Q: The target is an ABM domain-containing protein, with this sequence: MTSRVYVLAQFKPKAGKEAELFNVLKSLEPDSYREEGCIQYMLTRQIDHPSATRNDYPIVFNEIWQDAESWAAHGRRKQIQHFFNSQVKDPAGLVEDAIVTAYSDEGYDYDAPCFDV

The starting nanobody is: DVQLVESGGGLVQPGGSLRLSCAASGFDIEFSGLGWFRQAPGKEREFIGAIDVLFELIYYADSEQGRFTISRDNSKNTLYLQMNSLRPEDTAVYYCAKHKNAVSKQFGPKEYDYWGQGTLVTVSS

Folding the sequences together gives this model.
Amino acid sequence: MTSRVYVLAQFKPKAGKEAELFNVLKSLEPDSYREEGCIQYMLTRQIDHPSATRNDYPIVFNEIWQDAESWAAHGRRKQIQHFFNSQVKDPAGLVEDAIVTAYSDEGYDYDAPCFDV
Amino acid sequence: DVQLVESGGGLVQPGGSLRLSCAASGFDIEFSGLGWFRQAPGKEREFIGAIDVLFELIYYADSEQGRFTISRDNSKNTLYLQMNSLRPEDTAVYYCAKHKNAVSKQFGPKEYDYWGQGTLVTVSS
């Protein structure tokens, strides 16, 4: 039984760069979604909601990978490494900071009647 | 039980080179942010450099001037620090540390949850 990996890649843009960073990140969706083992690769933006805590990382990739190796393979893709080097590491890049967290579904049974896949 | 164990420290002459190792256990370094720090007697811990391993993002303190190189071997779960052109002022206890986050540009000591016990590097004639 293989556990899926749920990843939140959260980005804090430099001042005034949120819209530009969103567009750059959005450009990563097509080829990432086509990767073997990619179940979801969706860019989202923080909303202002009274029941939600606001934080400094308003742009989030919501990712689901078939297994940890699929996610590791994603991290080794040249397009992905180029993004991180040019936008996160490079002082001229659009990203102030990034937080990447990962979660296991603990081998959930996706054949359960209440879950359409 | 996250553990970090530094090794490879010792006595080296000025101008020499030394390679430090940081063996990690209890977590997979491939999905982690790791860093190297040092502390000379009577001084604060000083940031040397960091790596966000999965995306191969490597950062160095400006004071390094290209003398130190961070690398890793994921199959051995080990982080390395290659130090070249060593000087007496490089004498310190060297620590590796695990960042709270797998990816970050925040390198203060408070951002690191786990620390090794350190390995002593002495640069002396």

A: The structures and binding effects that follow, however plausible, are computed rather than measured.

Q: The first mutant changes the nanobody's Phe31 to Asn and Phe55 to Ser. What do those rings touch, and how does it fare?

A: Phe31, in CDR1, rests against the target's Ala68, Trp71 and Ala72, and Phe55, in CDR2, against its Gly75, Ile80 and Phe84. The mutant is predicted to bind far more weakly, so the start remains the working design. No reliable complex emerges. Small polar groups probably cover these nonpolar helical patches poorly, though the two effects cannot be separated.

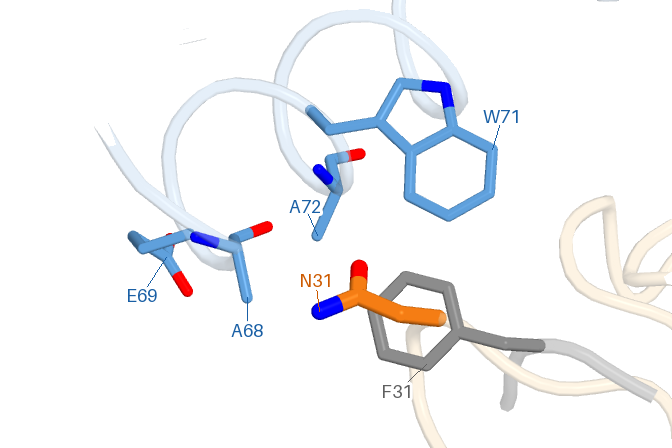
Phe31 to Asn, with the old side chain gray, the new one orange, and target Ala68, Glu69, Trp71 and Ala72 blue. Only one of the repeated predictions is pictured each time, with dashes for its possible hydrogen bonds; the text goes by what most predictions agree on, which may be fewer bonds.

Q: What about Phe31 to Arg alone, at that patch around target Trp71?

A: It scores below the working design. Its placement is uncertain, but a charged side chain plausibly makes a poor partner for two alanines and a tryptophan.

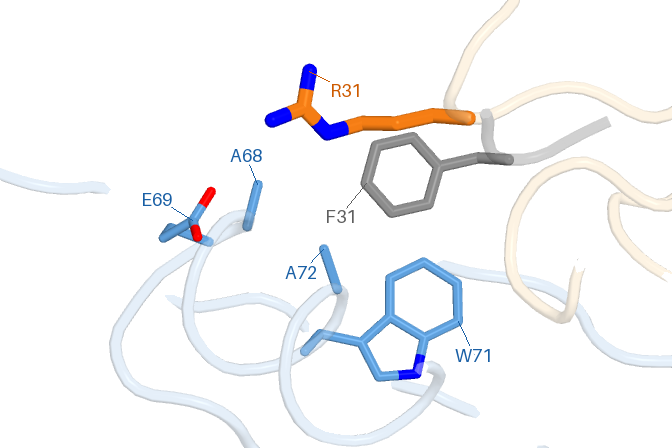
Phe31 to Arg beside target Ala68, Glu69, Trp71 and Ala72.

Q: In CDR3, Val103 contacts the target's strand residues Ala98 and Val100. What does Val103 to Leu do?

A: The predicted effect is negative, and the new contacts cannot be trusted. Both residues are hydrophobic, so valine's shorter, beta-branched shape may be what fits.

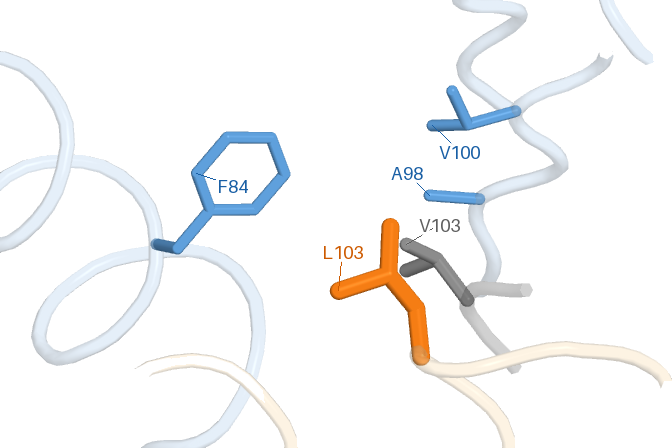
Val103 to Leu near target Phe84, Ala98 and Val100.

Q: Next come Phe55 to Asp and Tyr59 to Trp. The first ring meets target Gly75, Ile80 and Phe84, and the second lies against target Lys89. What happens?

A: This mutant is predicted to bind worse and has no dependable structure. Burying a carboxylate on a nonpolar surface is a likely cost, while the tryptophan's share is unknown.

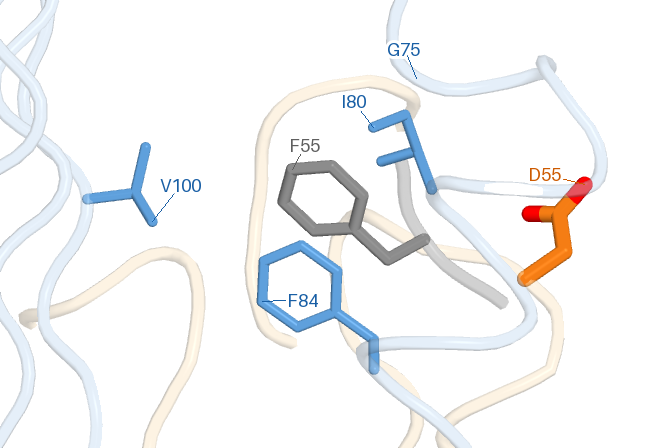
Phe55 to Asp, overlaid on the earlier design's pose, with target Gly75, Ile80 and Phe84.

Q: And Phe55 to Asp paired with Glu56 to Asp, where the glutamate only grazes target Gln81 and Asn85?

A: That pair scores far below the working design, again without a clear binding geometry. Every mutant lacking a ring at 55 has lost ground, which suggests that the ring matters, although each carries a second mutation.

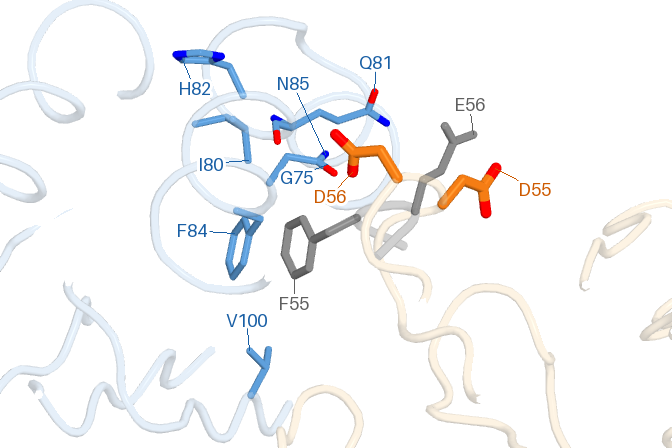
Phe55 to Asp and Glu56 to Asp, overlaid on the earlier design's pose, with target Ile80, Gln81, Phe84 and Asn85.

Q: Phe31 to Trp puts a different aromatic where phenylalanine meets target Ala68, Trp71 and Ala72. How does it compare?

A: It is predicted to bind more weakly. The indole cannot be placed with confidence, but it may be too bulky for a spot that suits a single ring.

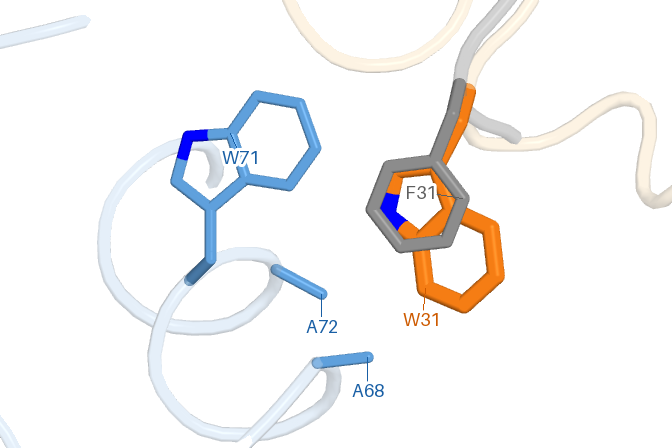
Phe31 to Trp beside target Ala68, Trp71 and Ala72.

Q: Ala102 in CDR3 just brushes target Val100. What follows from Ala102 to Leu?

A: The mutant is predicted to bind more tightly and becomes the working design. Leu102 sits against both Trp71 and Val100 of the target, while the nanobody's Asn101 loses contact with target Ile99. The longer hydrophobic side chain probably fills space between helix and strand that alanine leaves open.

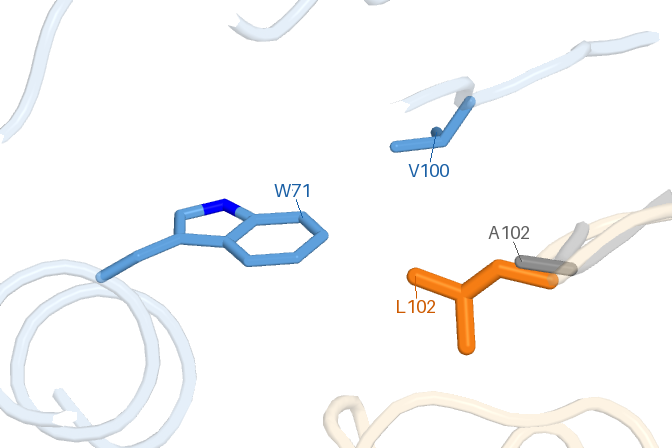
Ala102 to Leu with target Trp71 and Val100.

Q: What of Phe55 to Tyr, on the patch formed by target Gly75, Ile80 and Phe84?

A: The predicted effect is positive, so Tyr55 joins Leu102 in the working design. It touches the same target residues as phenylalanine, so the contacts do not reveal what the hydroxyl adds.

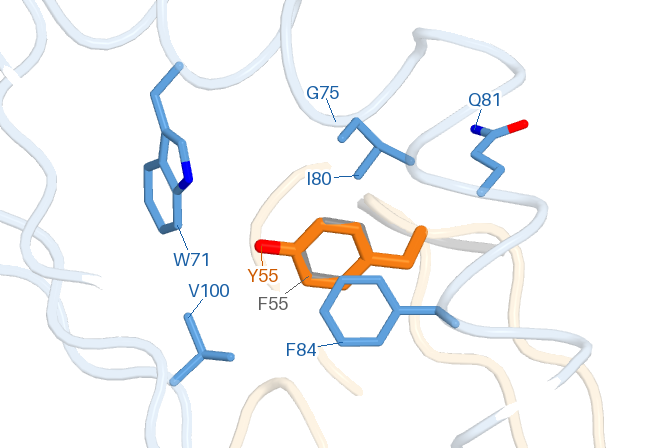
Phe55 to Tyr among target Gly75, Ile80, Gln81 and Phe84.

Q: Now take Leu54 to Asn with Glu56 to Ser. Leu54 nestles against target Trp71, Ala72 and Gly75, and its backbone hydrogen-bonds to target Gln81, which Glu56 now also contacts. What is the result?

A: They are predicted to bind far worse, with no trustworthy pose. Putting a polar amide in place of leucine plausibly spoils hydrophobic contact with the helix, but the serine could contribute too.

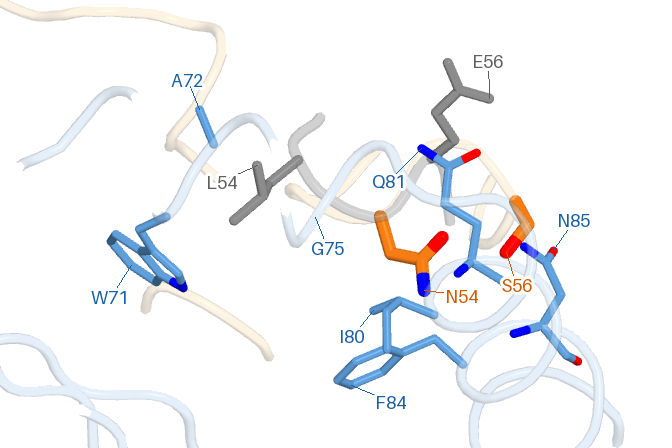
Leu54 to Asn and Glu56 to Ser, overlaid on the earlier design's pose, with target Trp71, Ala72, Gly75 and Gln81.

Q: Leu102 spans target Trp71 and Val100. How does Leu102 to Asn do?

A: It scores below the working design. Asn102 only skims target Val100, and the nanobody's Phe31, Leu54 and Glu56 lose contact with target Ala68, Trp71 and Gln81, respectively. In CDR3, Val103 gains contact with target Ile99, while Lys105 gains contact with target Val88 and a backbone hydrogen bond to target Asp97. These apparently fail to make up for the lost hydrophobic packing.

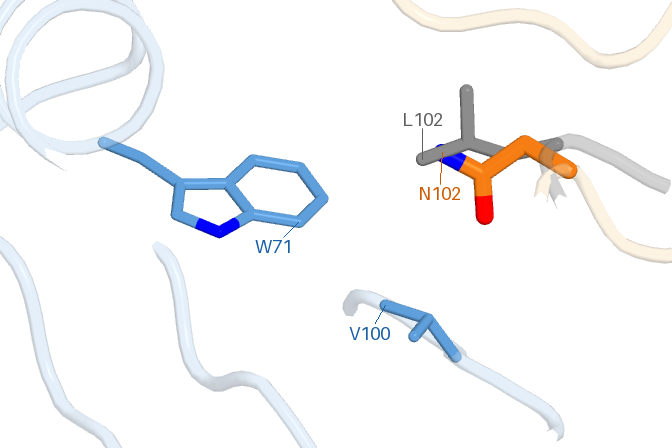
Leu102 to Asn with target Trp71 and Val100.

Q: And Leu54 to Trp, where the leucine lies along target Trp71, Ala72 and Gly75?

A: The predicted effect is strongly negative. The modelled complex is unreliable, but so large a ring may not fit this close to the helix. Hydrophobicity alone seems insufficient.

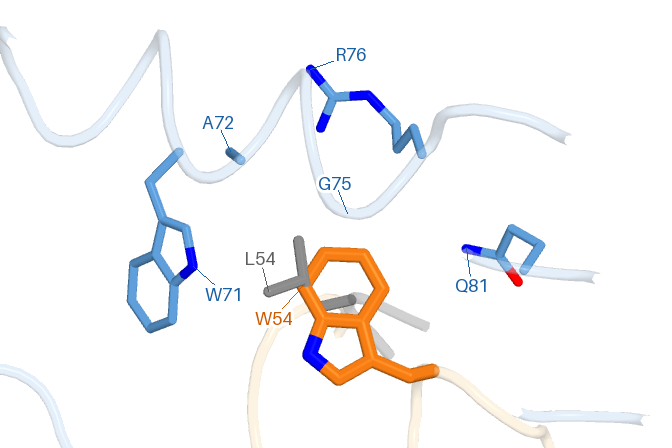
Leu54 to Trp near target Trp71, Ala72, Gly75 and Arg76.

Q: The nanobody's Glu30 forms a salt bridge with target Arg76, and its Glu56 leans on target Gln81. What about Glu30 to Arg with Glu56 to Asn?

A: This mutant is predicted to bind better, and both mutations enter the working design. Arg30 bridges to target Glu69 instead, despite lying near the like charge of target Arg76. Asn56 makes only glancing contact with target Gln81 and Asn85. The new charge pairing may help, but neither mutation can take the credit alone.

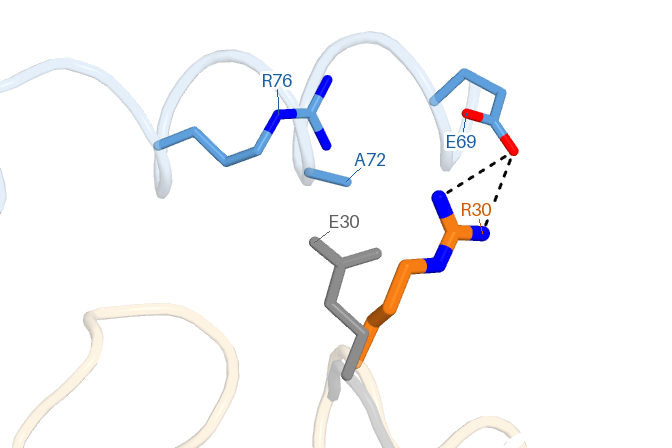
Glu30 to Arg with target Glu69, Ala72 and Arg76.

Q: Arg30 has that bridge, and Lys105 hydrogen-bonds to the backbone of target Val88. What do Arg30 to Val and Lys105 to Gly do together?

A: The mutant is predicted to bind more weakly. Val30 scarcely reaches target Ala72, and Gly105 has no lasting contact. Either lost polar interaction could be responsible, as could a more flexible CDR3.

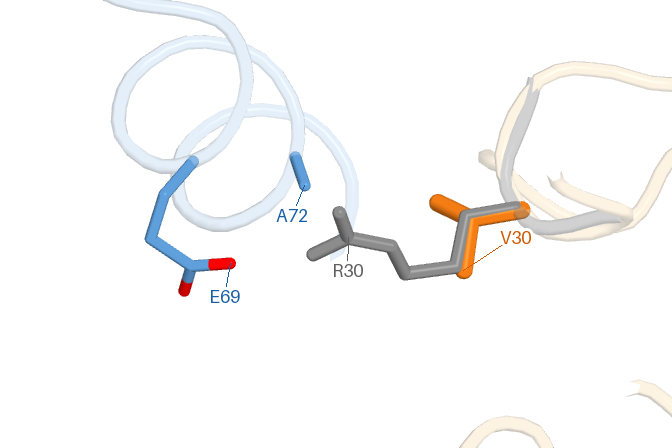
Arg30 to Val with target Glu69 and Ala72.

Q: Back at the ring touching target Ala68, Trp71 and Ala72, how does Phe31 to Asp fare?

A: It scores far below the working design, and its pose is unresolved. A short, charged side chain probably covers the patch poorly and may be repelled by nearby target Glu69.

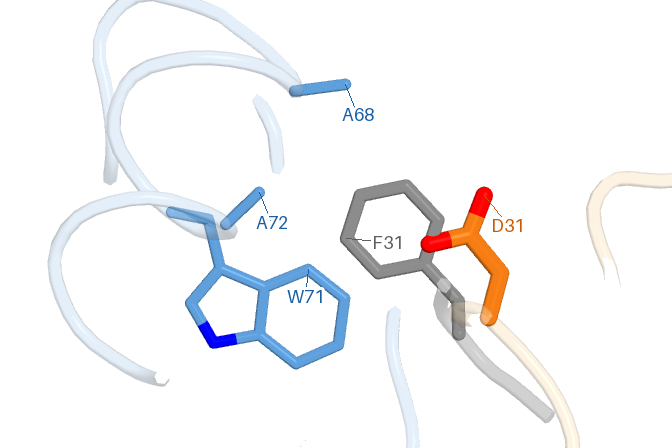
Phe31 to Asp beside target Ala68, Trp71 and Ala72.

Q: Arg30 to Lys swaps the positive residue paired with target Glu69. What is its effect?

A: The mutant is predicted to bind far worse. Yet Lys30 keeps the salt bridge and also rests against target Ala72, so the contacts leave the drop unexplained. Positive charge by itself is apparently not enough.

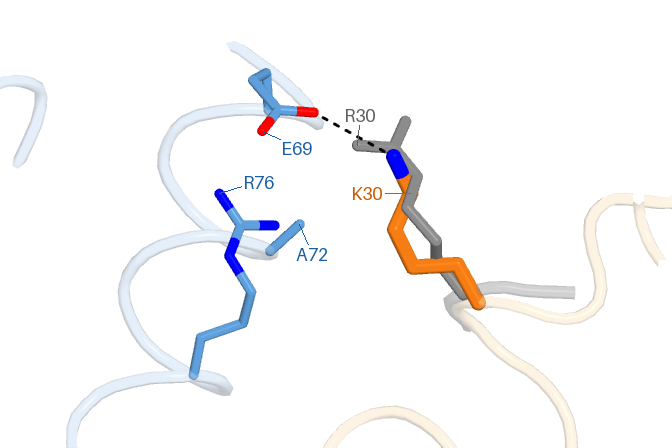
Arg30 to Lys with target Glu69, Ala72 and Arg76.

Q: Tyr55 covers target Gly75, Ile80 and Phe84, while Asn56 grazes target Gln81 and Asn85. What about Tyr55 to Phe with Asn56 to Asp?

A: The predicted effect is negative, although both positions keep the same contacts. That agrees with the earlier preference for tyrosine, but the added negative charge at 56 may also matter.

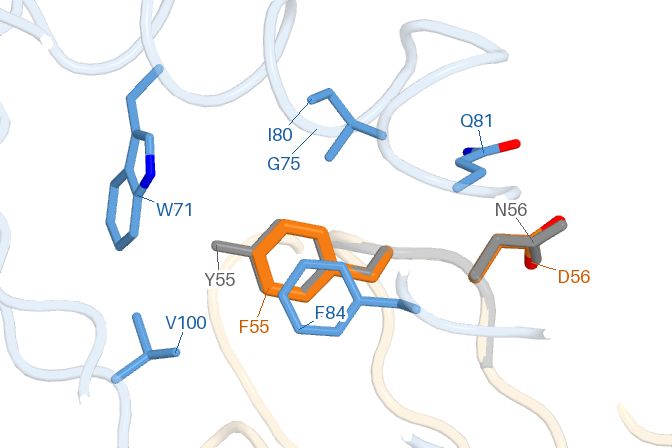
Tyr55 to Phe and Asn56 to Asp with target Gly75, Ile80, Gln81 and Phe84.

Q: Which design is best overall?

A: The one carrying Glu30 to Arg, Phe55 to Tyr, Glu56 to Asn and Ala102 to Leu. It is predicted to bind far more tightly than the start, with a confidently modelled interface.

Its sequence is: DVQLVESGGGLVQPGGSLRLSCAASGFDIRFSGLGWFRQAPGKEREFIGAIDVLYNLIYYADSEQGRFTISRDNSKNTLYLQMNSLRPEDTAVYYCAKHKNLVSKQFGPKEYDYWGQGTLVTVSS

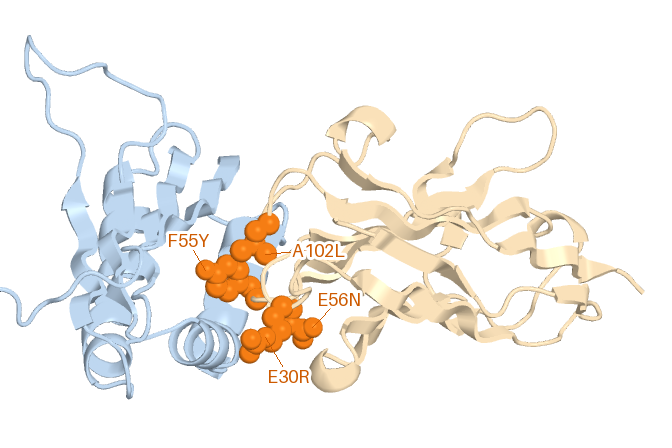
The final complex, with the target pale blue, the nanobody pale orange and the side chains that differ from the start as orange spheres.

Q: What does this target want from a binder?

A: The predictions favor closely fitted nonpolar side chains over the target's helical surface and neighboring strand. The nanobody's Phe31, Leu54 and Leu102 gather around target Trp71, its Tyr55 and Leu57 meet target Phe84, and its Leu102 and Val103 cover target Val100. At 55, tyrosine is preferred to phenylalanine.

Around this core, the best design pairs Arg30 with target Glu69, has a neutral Asn56, and hydrogen-bonds Lys105 to the backbone of target Val88. The nanobody's Tyr59 and the backbone of its Ile58 engage target Lys89.

The predictions disfavor small polar or charged residues at 31 and 102, and probably at 54 and 55, where such changes come only in pairs. They also disfavor extra bulk at 31, 54 and 103, and lysine in place of Arg30.